The target was the Tetracyclin repressor-like C-terminal domain-containing protein from Acinetobacter.

Target sequence: MKKIDLTNFEGTADRLGEQVFKQLIAPMLDEMKSQNPDSAKLFAFSILWLGLASYANQFEPEGAKKSINFTVDKFMSAFDEFNKRPS

Starting minibinder sequence: SNKNPIGDTPEDREGYDALLDFLADLAILYLHEFRNAGKKGTPEYREVFQEAIGKMERHVAELAELAKVSPKAANYHIQAEDSLAHARAELAQ

This is the structural model for those sequences.
Amino acid sequence: MKKIDLTNFEGTADRLGEQVFKQLIAPMLDEMKSQNPDSAKLFAFSILWLGLASYANQFEPEGAKKSINFTVDKFMSAFDEFNKRPS
Amino acid sequence: SNKNPIGDTPEDREGYDALLDFLADLAILYLHEFRNAGKKGTPEYREVFQEAIGKMERHVAELAELAKVSPKAANYHIQAEDSLAHARAELAQ
Repeated sequence: MKKIDLTNFEGTADRLGEQVFKQLIAPMLDEMKSQNPDSAKLFAFSILWLGLASYANQFEPEGAKKSINFTVDKFMSAFDEFNKRPS
Repeated sequence: SNKNPIGDTPEDREGYDALLDFLADLAILYLHEFRNAGKKGTPEYREVFQEAIGKMERHVAELAELAKVSPKAANYHIQAEDSLAHARAELAQ
């Protein structure tokens, strides 16, 4: 894996996270999915858990829990709406 | 240390709620792109992309107003505006 030089990155922190995901993690997921779909699910789950740990560790447990629960609720609501779309 | 990522005021909570709505729409935009990569350029694909941008724009506008009274929302506004600009640029291609 190439090292990322954060000192020269343009944009905000959330944009950096988006770029890392779209340019590195997503292609790895696509390759795993084509070769072994169960590996892709496990990899995505691992990224999810480590992201949760990294995020939660920055806050008091009660605040982290509220924040994560709100995040899950917002995402799942949007996800359910998206899945109702005709395609 | 920051004990409460949501904040202490009603305006802080409203800003956090708007940020989460924005990020959920951004994640759904990613899912749309991921599931429909072979259909880029079709009117149907672009319509969904445009709808997502519209929702994100409303949340950025809400964050801009809250930024006047909430330092947390001001930070969220900067972050969301940058992500929105990127999404708009991607649609224009």

All structures and outcomes described here were predicted by computation, and none was measured experimentally.

## Variant 1: position 4

The first edit was N to D at position 4, in the binder's N-terminal loop, where the asparagine had no consistent contact with the target. Predicted binding was improved, and the variant became the incumbent. D4 settled against target G63, which binder P5 had previously touched. This small exchange did not clearly explain the gain.

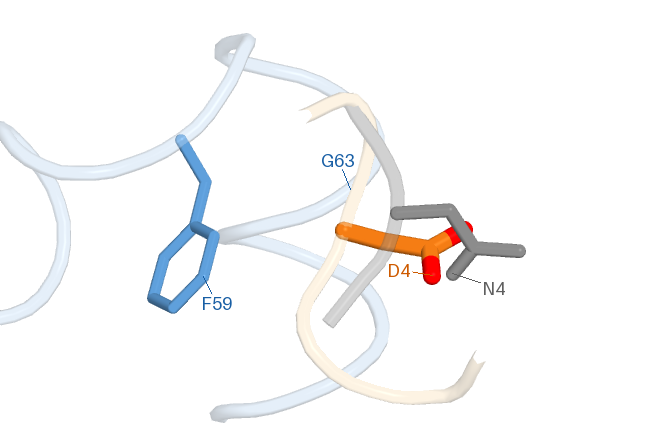
N to D at position 4 near target F59 and G63, with the old side chain gray, the new one orange and target residues blue. The close-ups each come from a single predicted structure, whose polar contacts are dashed; the description keeps to bonds found in a majority of the models.

## Variant 2: positions 31, 35 and 82

This variant combined L to Y at position 31, R to Y at position 35 and D to S at position 82. L31 had rested against target F75 and F79, R35 had contacted target F82 and N83, and D82 had engaged target T12 and R15. It ranked far lower, with no reliable binding arrangement. Crowding by the tyrosines or lost hydrogen bonds could have been responsible.

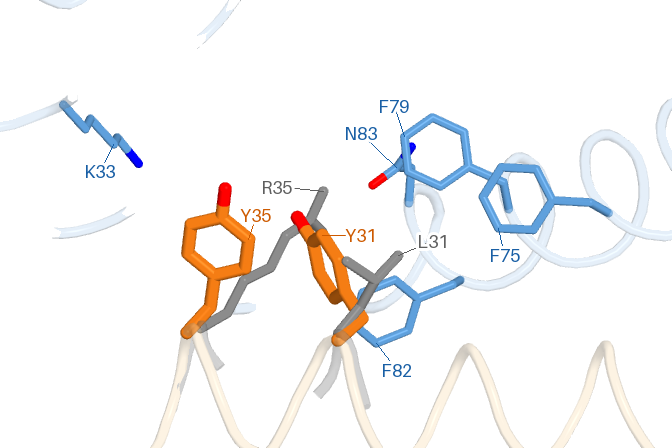
L to Y at position 31 and R to Y at position 35, overlaid on the earlier pose near target F75, F79, F82 and N83.

## Variant 3: positions 2, 17 and 19

The edits were N to P at position 2, D to S at position 17 and L to Y at position 19. N2 had shared a backbone hydrogen bond with target E60, D17 had formed a salt bridge with target K74, and L19 had no regular partner. The calculation favored the variant, and all three edits were carried forward. P2 kept the backbone bond, S17 hydrogen-bonded to K74 and touched target F70, and Y19 hydrogen-bonded to target D14. The tyrosine's hydroxyl offered a bond that leucine could not, although no edit could be credited alone.

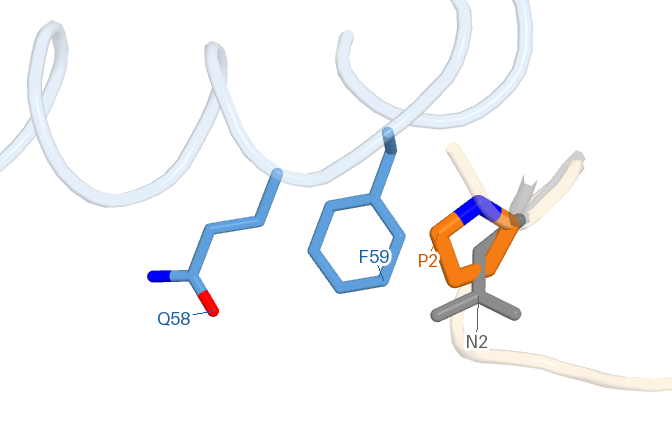
N to P at position 2, beside target Q58 and F59.

## Variant 4: position 24

In the binder's first helix, A to R at position 24 replaced a residue that only grazed target K74, F75 and A78. The variant was strongly disfavored, and its placement on the target was uncertain. The alanine probably occupied a tight space, where a long side chain would also bring positive charge close to K74.

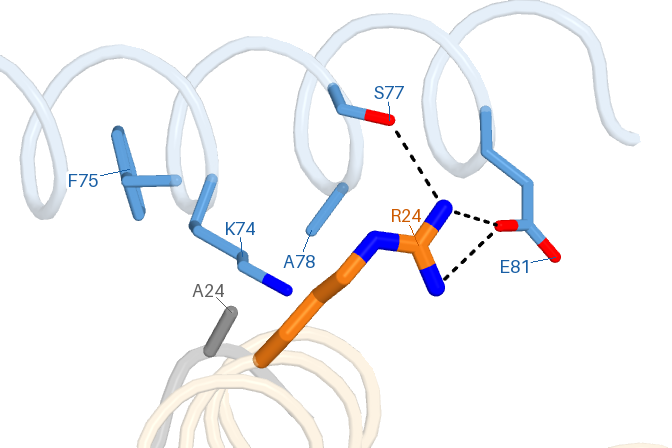
A to R at position 24, near target K74, F75 and A78.

## Variant 5: position 28

One turn along that helix, I to W at position 28 altered a residue nestled among target A78, F79 and F82. Predicted binding was greatly reduced, and no dependable complex emerged. Tryptophan is also hydrophobic, so the likely problem was the size and shape of its ring.

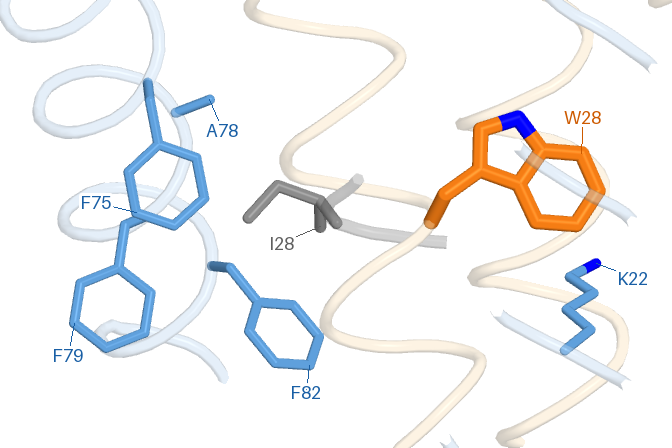
I to W at position 28, overlaid on the earlier pose near target A78, F79 and F82.

## Variant 6: positions 2, 5 and 28

Next came P to K at position 2, P to Y at position 5 and I to F at position 28. P2 had bonded to the backbone of target E60, P5 had lain against target F59 and S67, and I28 had filled the hydrophobic site just described. The variant ranked far below the incumbent and could not be positioned reliably. An aromatic ring may again have fitted poorly at position 28, but removing both prolines could also have loosened the loop.

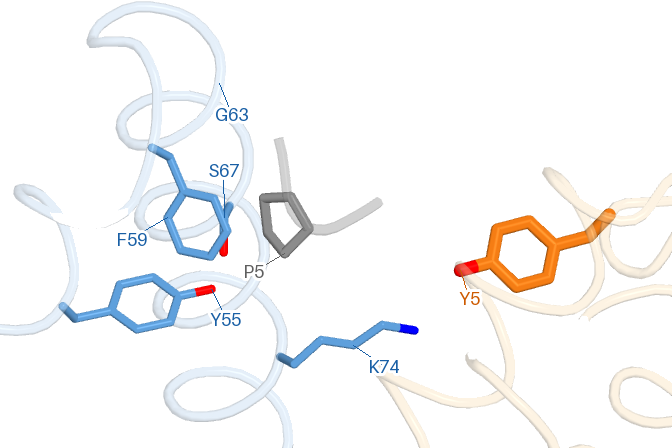
P to Y at position 5, overlaid on the earlier pose near target Y55, F59, G63 and S67.

## Variant 7: positions 16, 51 and 82

The edits were Y to F at position 16, E to N at position 51 and D to N at position 82. On the target, Y16 had hydrogen-bonded to Y55 and S67 and touched F70, E51 had paired with R85, and D82 had engaged T12 and R15. The variant was predicted to bind much more weakly. F16 still lay against S67 and F70 without the hydrogen bonds, N51 lost its salt bridge, and N82 only brushed target G11 and T12. Neutralizing two acids beside target arginines was a plausible cause.

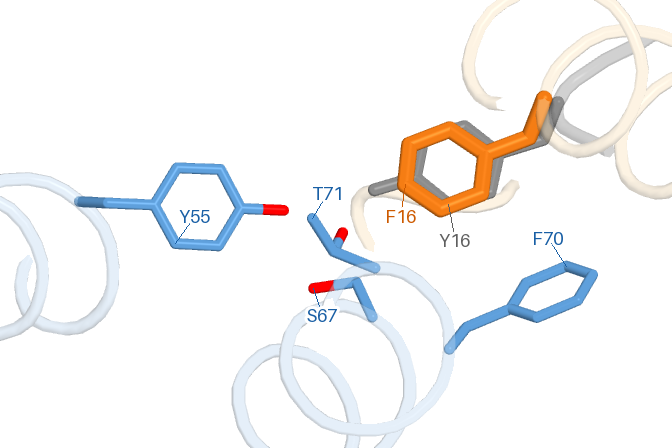
Y to F at position 16, with target Y55, S67, F70 and T71.

## Variant 8: position 27

The edit A to T at position 27 changed a first-helix residue lying against target F75. The calculation strongly disfavored it. T27 still touched F75, while contacts shifted in the binder's distant N-terminal loop. These changes did not explain so large a loss, though a branched, polar side chain may have suited both the helix and the aromatic surface poorly.

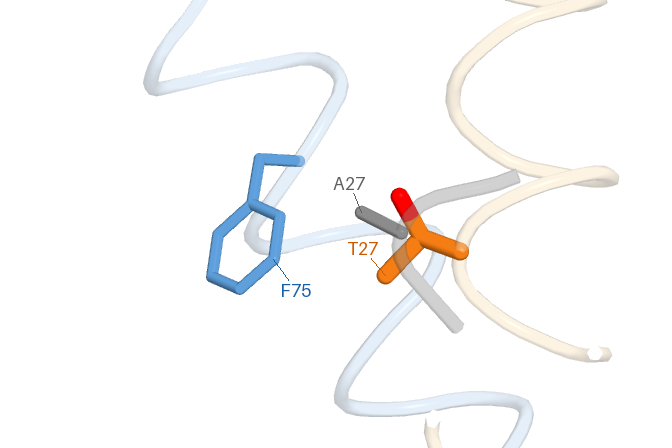
A to T at position 27, next to target F75.

## Variant 9: positions 13, 24 and 82

This variant carried R to Q at position 13, A to S at position 24 and D to E at position 82. R13 had no persistent partner, A24 had skimmed target K74, F75 and A78, and D82 had hydrogen-bonded to target T12. Predicted binding was reduced. Q13 and S24 behaved like their predecessors, whereas E82 touched target G11, T12 and R15 without the hydrogen bonds. Aspartate's length may therefore have mattered as well as its charge.

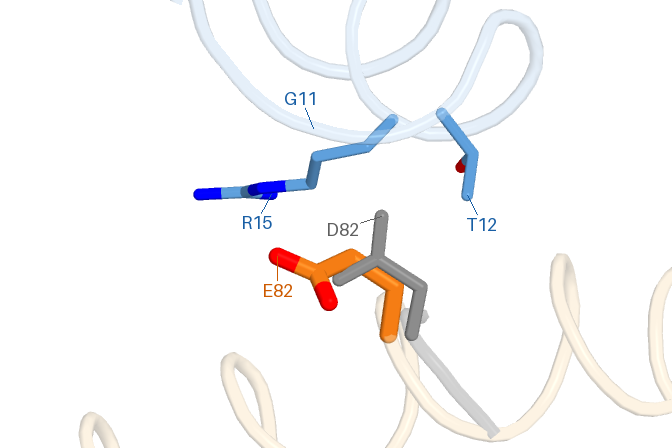
D to E at position 82, near target G11, T12 and R15.

## Variant 10: position 2

With P to G at position 2, the residue edited was the loop proline whose backbone bonded to target E60. The variant ranked lower. G2 kept that bond and added one to target Q58, but binder R35 lost its hydrogen bond to target N83, and binder V48 left target R85. Glycine's flexibility may have outweighed the local gain.

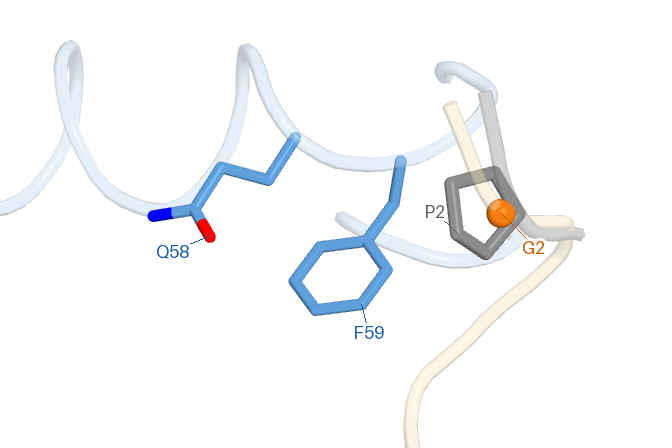
P to G at position 2, beside target Q58 and F59.

## Variant 11: positions 5, 26 and 35

The edits were P to V at position 5, L to H at position 26 and R to G at position 35. P5 had touched target F59 and S67, L26 had touched target E18, and R35 had lain on target F82 while hydrogen-bonding to N83. Predicted binding fell sharply. V5 and H26 retained their partners, but G35 had none. Losing the arginine for a helix-weakening glycine was the most evident suspect, though loop contacts also disappeared.

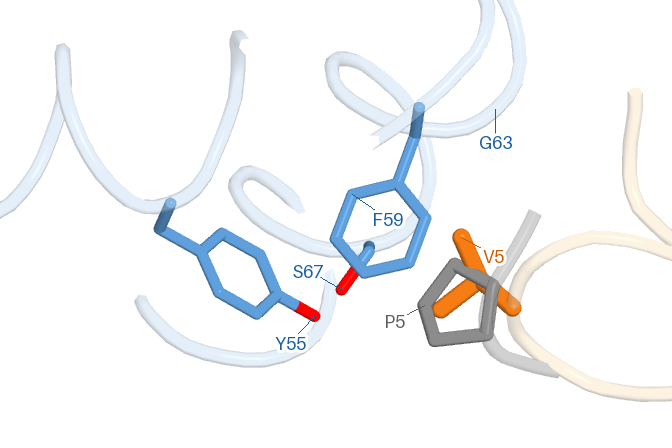
P to V at position 5, near target Y55, F59, G63 and S67.

## Variant 12: position 20

The edit L to P at position 20 replaced a first-helix leucine seated against target F70, T71 and K74. The variant ranked far lower and had no well-defined binding mode. Proline lacks the backbone amide hydrogen that a helix needs, so it probably distorted the helix while also removing leucine's hydrophobic surface.

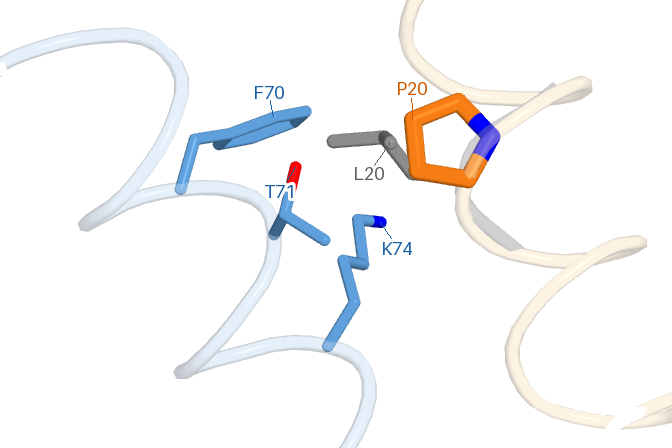
L to P at position 20, with target F70, T71 and K74.

## Variant 13: positions 3, 13 and 83

Here the edits were K to M at position 3, R to L at position 13 and S to Q at position 83. K3 had lightly touched target F59, E60 and G63, R13 had no stable contact, and S83 had hydrogen-bonded to target E18. The variant was heavily disfavored. M3 engaged F59 and E60 as neighboring binder residues lost their contacts, L13 grazed target F70, and Q83 traded its bond for contact with target D14. The lost bond or the rearranged loop may have contributed.

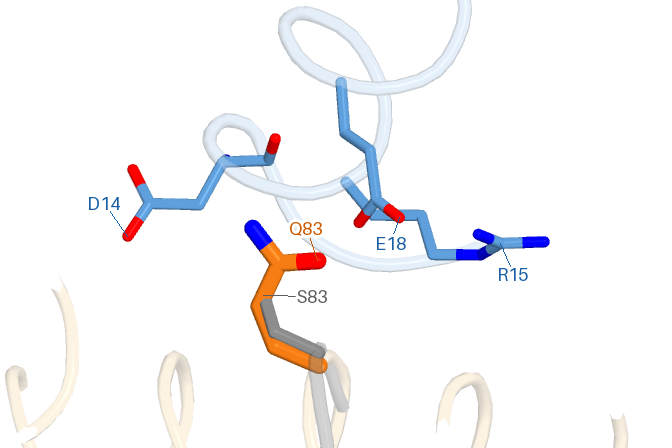
S to Q at position 83, near target D14, R15 and E18.

## Variant 14: position 2

The edit P to W at position 2 again replaced the proline bonded to the backbone of target E60. The variant was predicted to bind more weakly. W2 lay against target F59 in place of binder S1, and the backbone bond disappeared. Together with the glycine result, this suggested that proline's constraint on the loop was worth more than an extra contact.

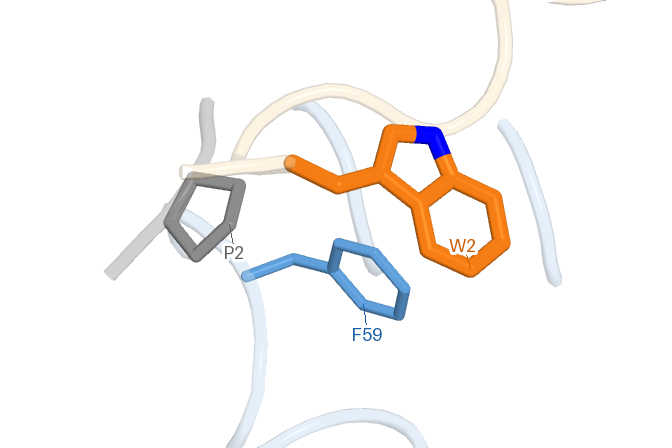
P to W at position 2 beside target F59, with the old binder overlaid on the new pose.

## Variant 15: positions 20, 24 and 86

This variant combined L to Y at position 20, A to Y at position 24 and H to W at position 86. L20 had contacted target F70, T71 and K74, A24 had sat just off target K74, F75 and A78, and H86 had rested on target R15. Predicted binding was greatly reduced, with no trustworthy arrangement of the chains. Two tyrosines on successive helical turns probably overfilled the interface, although the tryptophan could not be excluded.

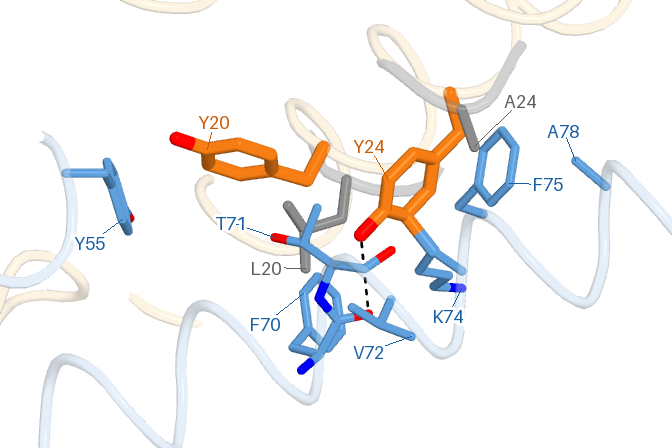
L to Y at position 20 and A to Y at position 24, near target F70, T71, K74, F75 and A78.

## Variant 16: position 23

In the first helix, L to R at position 23 replaced a residue that scarcely reached target D14. The variant was predicted to bind more tightly and became the incumbent. R23 formed salt bridges with target D14 and E18. Its reach and positive charge probably complemented an acidic patch that leucine had left unused.

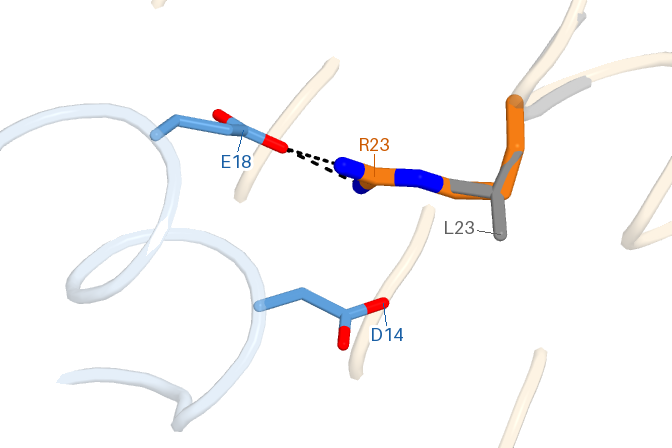
L to R at position 23, with target D14 and E18.

## Variant 17: positions 16, 34 and 52

The edits were Y to F at position 16, F to K at position 34 and A to Y at position 52. Y16 had hydrogen-bonded to target Y55 and S67, F34 had lain against target D30, and A52 had no lasting contact. The variant ranked higher, and all three edits were kept. F16 rested on target S67 and F70, K34 formed a salt bridge with D30, and Y52 brushed target F82 and R85. The new charge pair was a plausible but unisolated source of the gain. Since F16 was compatible with improvement, the loss in variant 7 more likely arose from positions 51 or 82.

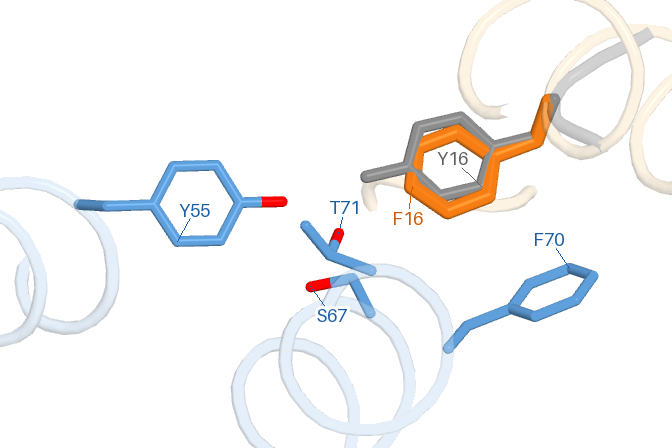
Y to F at position 16, near target Y55, S67, F70 and T71.

## Variant 18: positions 16, 19 and 23

The edits were F to Y at position 16, Y to M at position 19 and R to L at position 23. F16 had touched target S67 and F70, Y19 had hydrogen-bonded to target D14, and R23 had paired with target D14 and E18. The calculation disfavored the variant. Y16 regained its hydrogen bonds, but M19 and L23 hardly reached D14. Abandoning the acidic patch probably explained the decline, in agreement with variant 16.

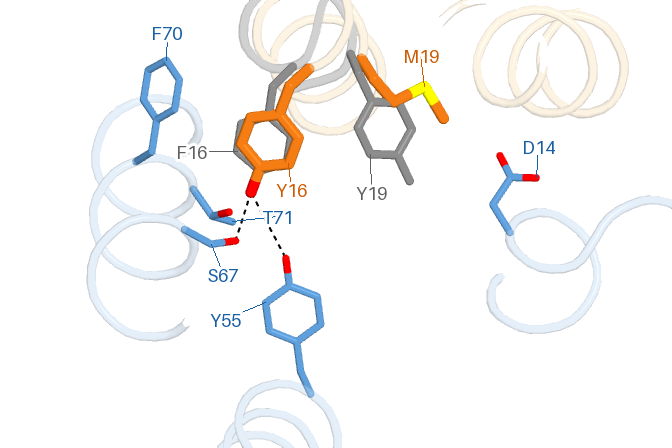
F to Y at position 16 and Y to M at position 19, with target D14, Y55, S67 and F70.

## Variant 19: positions 17, 28 and 34

This variant carried S to V at position 17, I to E at position 28 and K to F at position 34. S17 had engaged target F70 and K74, I28 had sat among target A78, F79 and F82, and K34 had paired with target D30. It ranked far lower, and no credible complex was obtained. Burying a charge at position 28 was probably costly, and the other edits removed polar partners for K74 and D30.

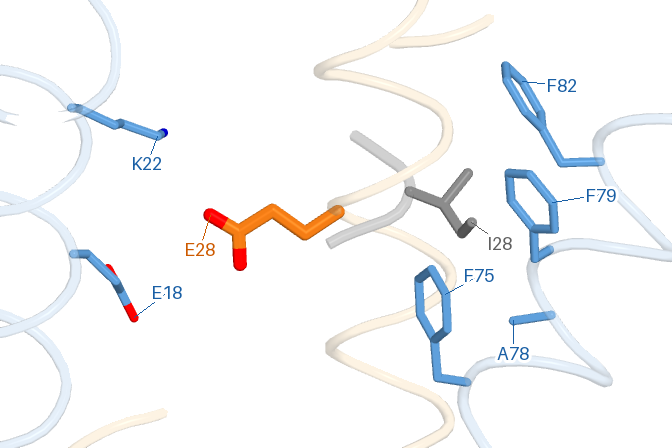
I to E at position 28, overlaid on the earlier pose near target F75, A78, F79 and F82.

## The resulting design and the target's preferences

Variant 17 was the best design overall, incorporating the edits of variants 1, 3 and 16. It ranked far above the starting design, and its interface was predicted with confidence.

Final sequence: SPKDPIGDTPEDREGFSAYLDFRADLAILYLHEKRNAGKKGTPEYREVFQEYIGKMERHVAELAELAKVSPKAANYHIQAEDSLAHARAELAQ

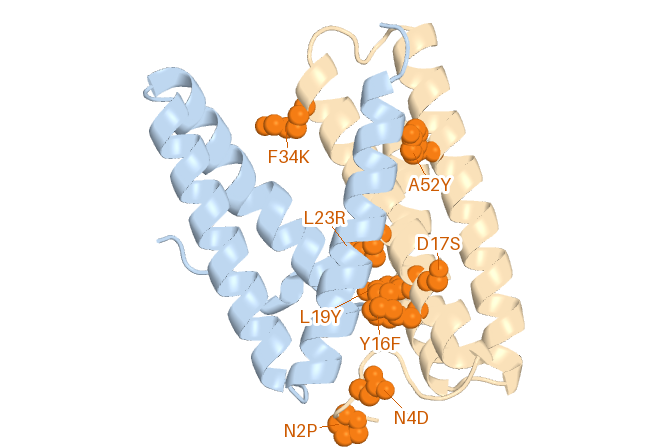
The whole final complex, with the target pale blue, the binder pale orange and side chains that differ from the start as orange spheres.

The predictions favored a closely fitted hydrophobic face on the binder's first helix. F16 and L20 covered the region around target F70, while A27, I28 and L31 met the surface formed by target F75, A78, F79 and F82. Alanine was preferred at positions 24 and 27, leucine at 20 and isoleucine at 28.

Around this face, the predictions favored complementary polar side chains. The clearest case was arginine at position 23, facing target D14 and E18. Support from combined edits extended to binder Y19 for target D14, K34 for D30, R35 for F82 and N83, E51 for R85, D82 for T12 and R15, and S83 for E18. In the binder's loop, aspartate at position 4 and proline at position 2 were preferred.

The calculations argued against enlarging the tightly fitted residues, placing charge in the hydrophobic face, introducing proline within the first helix, or stripping the target's charged residues of their partners.